# Redesigning a nanobody against thioredoxin

The surface covered by the binder in this study lay around the paired cysteines of thioredoxin from *Motilimonas pumila*, where helices meet several loops.

Target sequence: MMKKLILLFLLSFQAHAELNADMSVFFSYRCKPCEIMKQHLDTFAAKHQVDIHYIEVEQHPELCQQYRVTATPTLFVGEQKVEMKGLQSFQQLDQELLAMLAHLD

Starting nanobody (VHH): QVQLVETGGGLVQAGGSLRLSCATSGFTSSPDFVGWYRQAPGKERELVASIIFGDLILYADSVKGRFTISRDNAKNTISLEMNSLKPDDTAVYYCNIYTYGRGGTDNWGQGTQVTVSS

Computed backbone of the complex, before any changes:
Amino acid sequence: MMKKLILLFLLSFQAHAELNADMSVFFSYRCKPCEIMKQHLDTFAAKHQVDIHYIEVEQHPELCQQYRVTATPTLFVGEQKVEMKGLQSFQQLDQELLAMLAHLD
Amino acid sequence: QVQLVETGGGLVQAGGSLRLSCATSGFTSSPDFVGWYRQAPGKERELVASIIFGDLILYADSVKGRFTISRDNAKNTISLEMNSLKPDDTAVYYCNIYTYGRGGTDNWGQGTQVTVSS
Repeated sequence: MMKKLILLFLLSFQAHAELNADMSVFFSYRCKPCEIMKQHLDTFAAKHQVDIHYIEVEQHPELCQQYRVTATPTLFVGEQKVEMKGLQSFQQLDQELLAMLAHLD
Repeated sequence: QVQLVETGGGLVQAGGSLRLSCATSGFTSSPDFVGWYRQAPGKERELVASIIFGDLILYADSVKGRFTISRDNAKNTISLEMNSLKPDDTAVYYCNIYTYGRGGTDNWGQGTQVTVSS
């Protein structure tokens, strides 16, 4: 009885969602910056063989709350939010993404 | 209220250049997206060039290396420098500003005609 209760409690605790792709992108279907970013990131992902998980924010409100996502697009490498402030080109973004991806391992 | 007015369109021979300008007024914060779209007769409106999050620039493949988008926030102007123009560049060109938020606010100019003759 006690072992089954502990297992059920652990399973309930582990129902907490996590970001488990190389990159995750929170987006919205009616978001013009999201369309531009997706266009770029699809090319980036193909070139560098990166797994990207796209998360639609209206379908996943609990993930937005958990990861403090308040605007779209918001990019993560692993569990780390990509800082967009100060980036001035897609080349600079790619360099930052590659640096962050190298630290996942 | 945001207002967008395009100028600089016209007739030009293939290989020529044009500079489009979009005068903007009435917005109170930096937009999350500024861009140029074009629509040729019988075709869907397509993105030509855009700037997001400050200076992140994207071009359509068909205009890379020939077109340059820029923005001057002090003058409230978005520009499209078009070089090496081709007949396939013939379209109405629209300036667009998008401000992110729940519901998003999308603002369009009335368009300016660009005609490239062979």

Every structure and effect on binding described here was computed, and none was measured. Residues are numbered sequentially along each chain, not by an antibody scheme. Each set of replacements was made on the best sequence so far, called the working design. The starting nanobody could not be placed reliably on the target.

## Design 1: F33L+L56I+Y98T

F33L+L56I+Y98T was predicted to impair binding. It removed aromatic rings from CDR1 and CDR3 and moved a side-chain branch in CDR2. With no dependable pose, contacts could not explain the result.

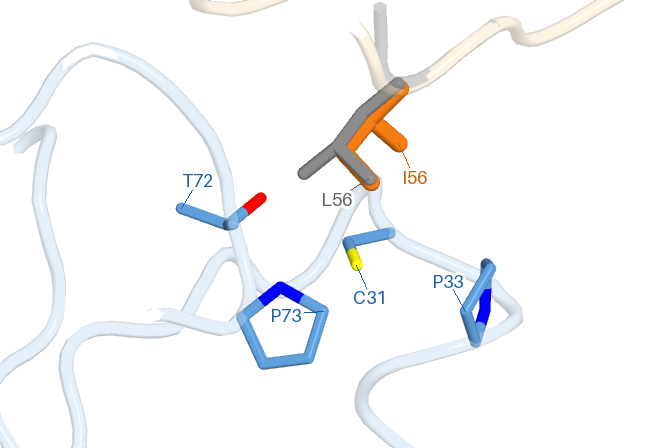
L56I near target Cys31, Pro33, Thr72 and Pro73, with the old binder laid onto the new pose (old side chain gray, new orange, target blue). Dashes in these pictures mark polar contacts in a single prediction; the discussion ignores those that don't recur across predictions.

## Design 2: F53S+D106R

F53S+D106R underperformed the starting nanobody in silico. A CDR2 ring became a small polar group and a CDR3 charge was reversed, while placement stayed uncertain.

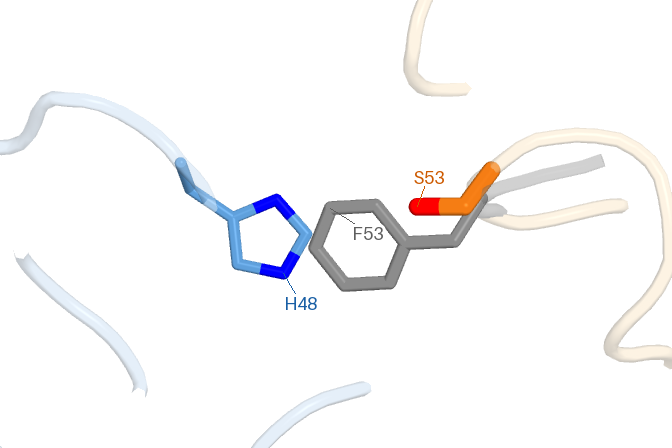
F53S near target His48, with the old binder overlaid on the new pose.

## Design 3: D55E+L58A+Y98R

D55E+L58A+Y98R was predicted to be deleterious. It lengthened an acid and trimmed a leucine in CDR2 and put a positive charge in CDR3, without settling the pose.

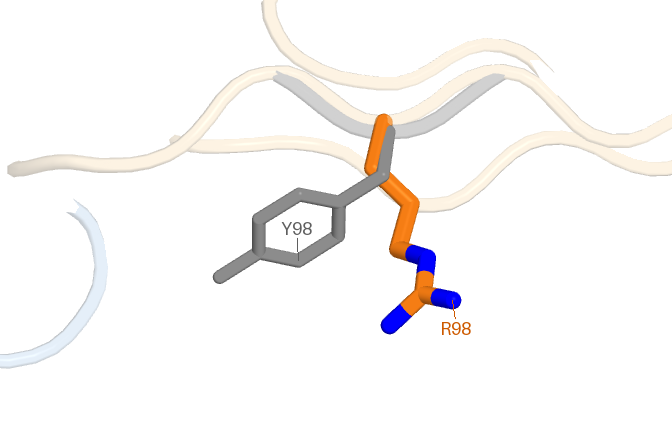
Y98R, with the old binder overlaid on the new pose and no target residue close enough to draw.

## Design 4: Y98L+Y100L

In silico, Y98L+Y100L underperformed the start. Both CDR3 tyrosines lost their rings and hydroxyls, and no trustworthy interface emerged.

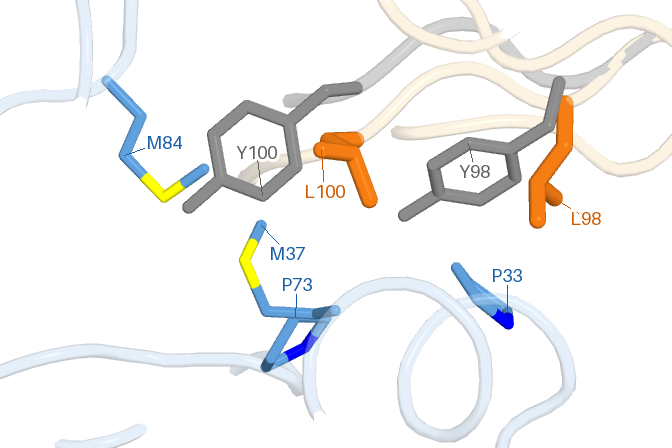
Y98L+Y100L near target Pro33, Met37, Pro73 and Met84, with the old binder overlaid on the new pose.

## Design 5: S50T+D55E

S50T+D55E was predicted to impair binding. These conservative CDR2 replacements each added a carbon and left the binding mode unresolved.

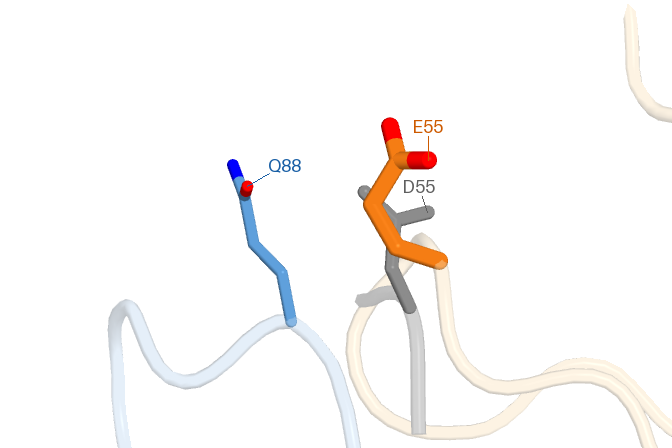
D55E beside target Gln88.

## Design 6: D55Y+D106S

The predicted effect of D55Y+D106S was deleterious. Removing negative charges from CDR2 and CDR3 gave no clear placement.

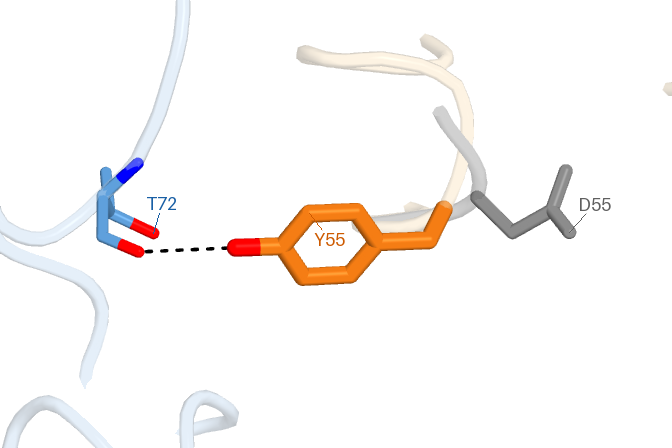
D55Y near target Thr72, with the old binder overlaid on the new pose.

## Design 7: S50R+Y98F+Y100L

S50R+Y98F+Y100L underperformed in silico. CDR2 gained a long cationic side chain and CDR3 lost hydroxyls, but the model was too uncertain to interpret.

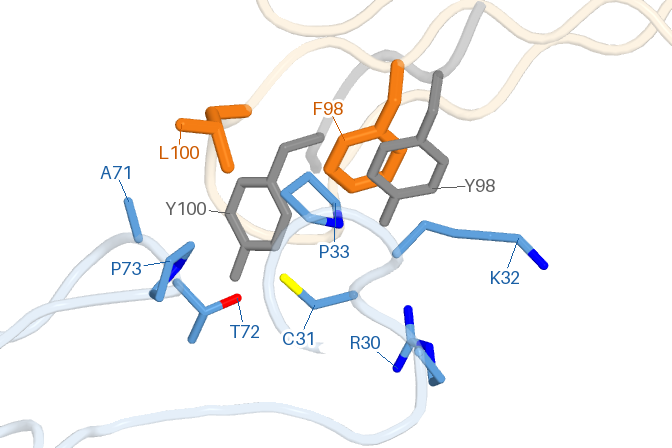
Y98F+Y100L near target Arg30 to Pro33 and Ala71 to Pro73.

## Design 8: I52R+L58A+N96S

I52R+L58A+N96S was predicted to impair binding. It made CDR2 less hydrophobic and shortened a polar CDR3 residue, again without a reliable pose. The starting nanobody remained the working design.

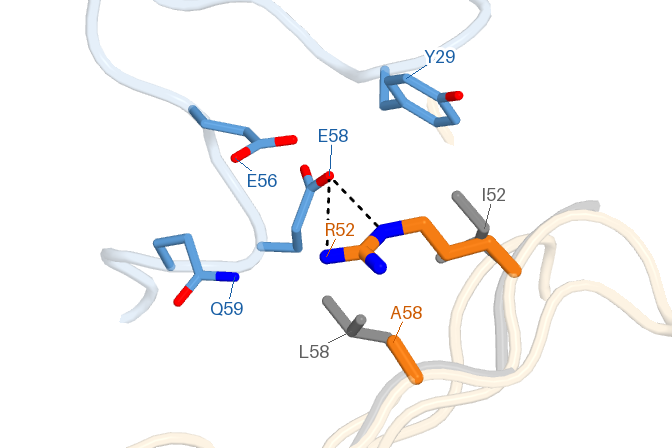
I52R+L58A near target Tyr29, Glu56, Glu58 and Gln59, with the old binder overlaid on the new pose.

## Design 9: V34L+F53I+Y98W

V34L+F53I+Y98W was predicted to improve binding greatly and became the working design. The nanobody now took a well-defined position. In CDR3, Trp98 lay against target Cys31, Lys32 and Pro33, while in CDR2, Ile53 met target Pro73 and Met84. Leu34 in CDR1 made no consistent contact with the target.

The broad indole of tryptophan plausibly suited the proline ring and the hydrocarbon stem of lysine, and isoleucine matched its nonpolar partners. Leu34 may have acted through the nanobody's own packing. Because the replacements came together, none could be credited alone.

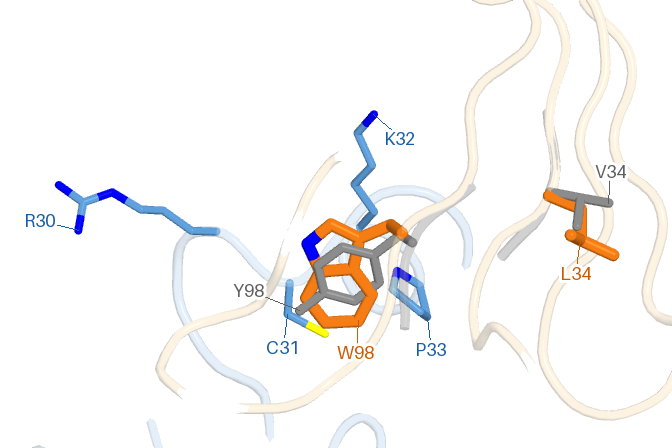
V34L+Y98W with target Arg30, Cys31, Lys32 and Pro33.

## Design 10: I52L+L56K

I52L+L56K was predicted to be strongly deleterious. In the working design's CDR2, Ile52 had rested against target Pro33, Ile36 and Phe90, and Leu56 against target Leu87, Ser89 and Phe90. The variant lost its defined pose. Reshaping one side chain and charging the other probably spoiled the fit to this largely hydrophobic patch.

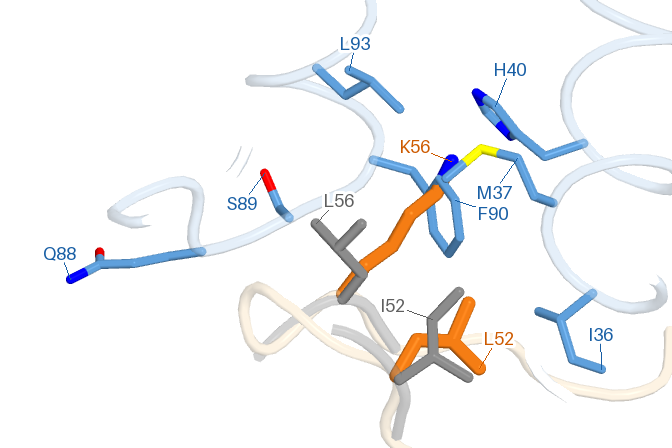
I52L+L56K overlaid on the earlier pose, near target Ile36, Met37, Ser89 and Phe90.

## Design 11: S50Y+L56I

S50Y+L56I underperformed by a wide margin in silico. In CDR2, Ser50 had only grazed target Ile36, while Leu56 had covered target Leu87, Ser89 and Phe90. Afterwards, placement became unreliable. Tyrosine may have crowded the interface, or isoleucine, which branches closer to the backbone, may have fitted less well than leucine.

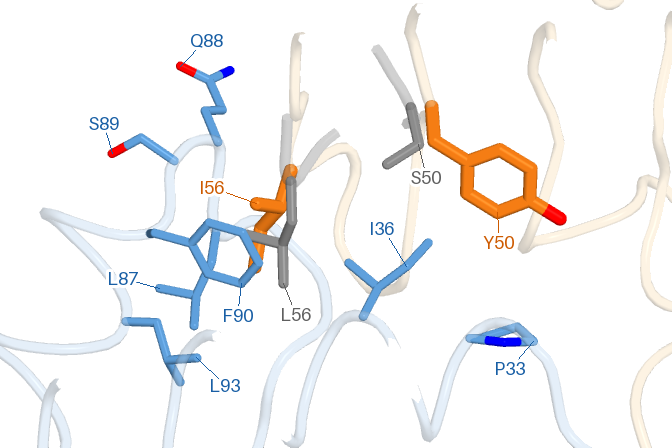
S50Y+L56I near target Ile36, Leu87, Ser89 and Phe90.

## Design 12: F33W+I52V+D106N

F33W+I52V+D106N was predicted to impair binding severely. Phe33 in CDR1 had contacted target Lys32, Pro33 and Ile36, sharing the last two with binder Ile52, and Asp106 in CDR3 had formed a salt bridge with target Lys32. No dependable pose survived. The larger ring, the shorter aliphatic chain or the missing charge could each have contributed.

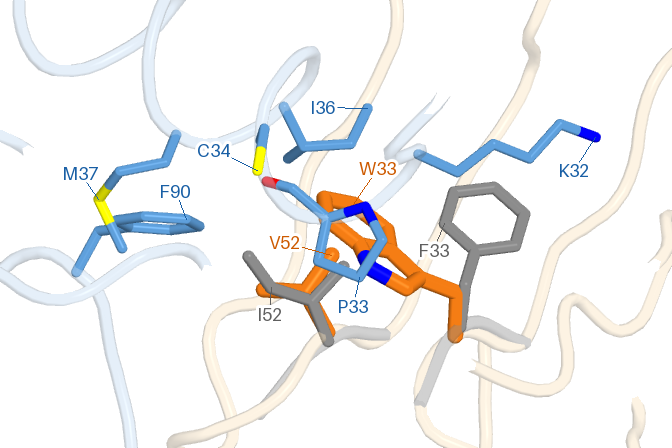
F33W+I52V overlaid on the earlier pose, near target Lys32, Pro33, Ile36 and Phe90.

## Design 13: S50D+D55P+L58R

S50D+D55P+L58R underperformed the working design in silico. Within CDR2, Asp50 brushed target Ile36 as serine had, and Arg58 kept leucine's contacts with target Ile36 and Phe90. Pro55 settled against target Leu87, whereas aspartate had only skimmed that loop.

Elsewhere, binder Ile53 reached target Met37, binder Leu56 reached target Met84, and binder Ile57 made a backbone hydrogen bond with target Gln88. However, binder Phe33 and Ile52 both lost target Pro33. That loss, or the new charges beside nonpolar residues, may have outweighed the gains.

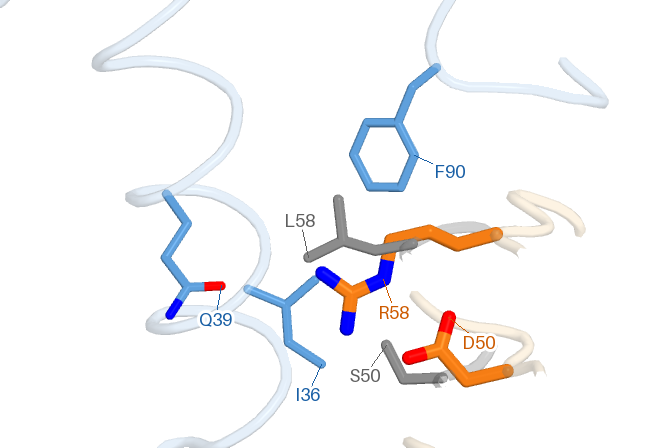
S50D+L58R near target Ile36, Gln39 and Phe90.

## Design 14: T99R+Y100Q

T99R+Y100Q was predicted to be beneficial, and both CDR3 replacements joined the working design. Tyr100 had hydrogen-bonded to target Thr72. Gln100 did so too, but also bonded to that residue's backbone and leaned on target Ala71. A flexible amide that both donates and accepts hydrogen bonds probably suited this loop. Binder position 99 had no persistent target contact before or after, although an indirect effect of arginine remained possible.

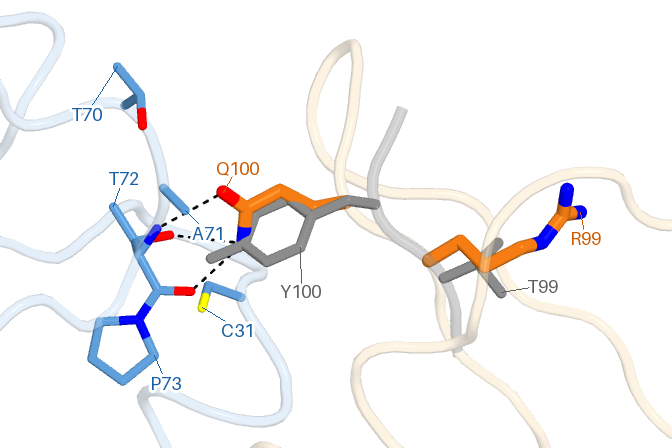
T99R+Y100Q near target Cys31 and Thr70 to Pro73.

## Design 15: D32W+I52L+L56I

A large impairment of binding was predicted for D32W+I52L+L56I. In CDR1, Trp32 turned a glancing contact with target Pro33 into a firm one and hydrogen-bonded to the backbone of target Thr72. Binder Asp55 and Ile57 gained bonds to the target backbone at Gly86 and Gln88, respectively.

Hydrophobic coverage by CDR2 shrank, however. Leu52 kept target Pro33 but lost Ile36 and Phe90, Ile56 exchanged target Leu87 for Gln88, and binder Leu58 left target Ile36. The added hydrogen bonds apparently could not compensate, and the working design stayed unchanged.

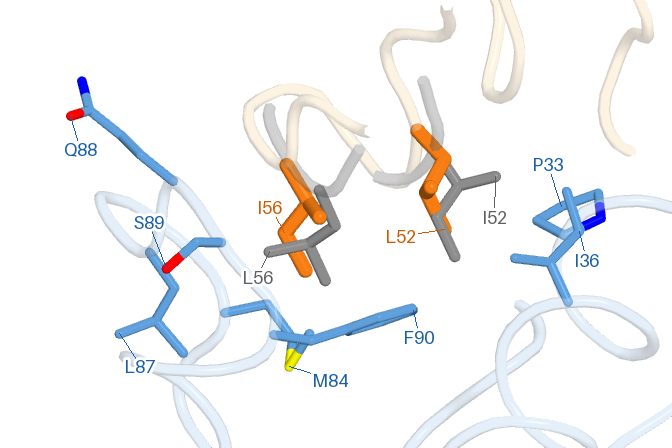
I52L+L56I near target Pro33, Ile36 and Leu87 to Phe90.

## Design 16: L58A+N96D

L58A+N96D outperformed the working design in silico and was kept. In CDR3, Asn96 had hydrogen-bonded to target Lys32, and the similarly sized but charged Asp96 formed a salt bridge instead. The lysine also gained a hydrogen bond from framework Tyr37 while losing its bridge to binder Asp106, and binder Trp98 extended onto target Arg30. In CDR2, Leu58 had pressed against target Ile36, whereas Ala58 only brushed Ile36 and Phe90.

The rearrangement around the lysine seemed the likelier source of the gain, but neither replacement was tested alone.

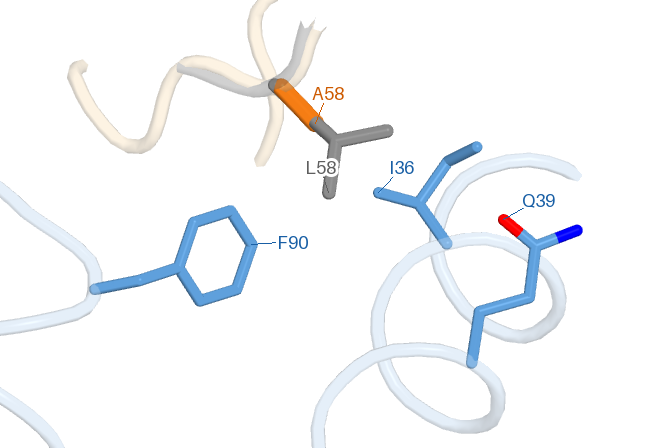
L58A near target Ile36, Gln39 and Phe90.

## The final design

Design 16 was the best overall, carrying V34L+F53I+L58A+N96D+Y98W+T99R+Y100Q. It far outperformed the start in silico, and its interface was modelled with confidence.

Final sequence: QVQLVETGGGLVQAGGSLRLSCATSGFTSSPDFLGWYRQAPGKERELVASIIIGDLIAYADSVKGRFTISRDNAKNTISLEMNSLKPDDTAVYYCDIWRQGRGGTDNWGQGTQVTVSS

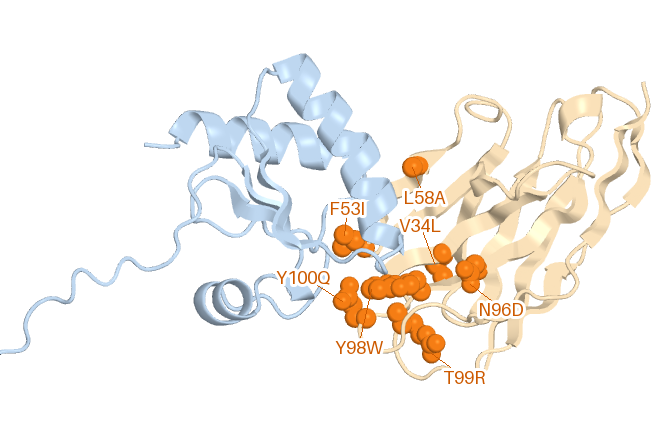
The final complex, with the target pale blue, the binder pale orange and side chains that differ from the start as orange spheres.

## What this target wants from a binder

The predictions favored a hydrophobic center: aromatic Phe33 against target Lys32 and Ile36, Ile52 against target Pro33, Ile36, Met37 and Phe90, Ile53 against target Pro73 and Met84, and Leu56 against target Leu87, Ser89 and Phe90. The large ring of Trp98 covered target Arg30 to Pro33, and this residue also hydrogen-bonded to the Arg30 backbone.

Around that center, they favored matched polar partners: the acid Asp96 and the hydrogen-bonding Tyr37 for target Lys32, and the amide Gln100 for the backbone of target Thr72. Binder Asp55 rested against target Gln88.

The predictions argued against disturbing binder Ile52 or Leu56, even with an isomer, and against placing charges beside target Ile36 and Phe90. All such designs underperformed, though always with several replacements at once. Preserving the nonpolar fit appeared to matter more than adding contacts elsewhere.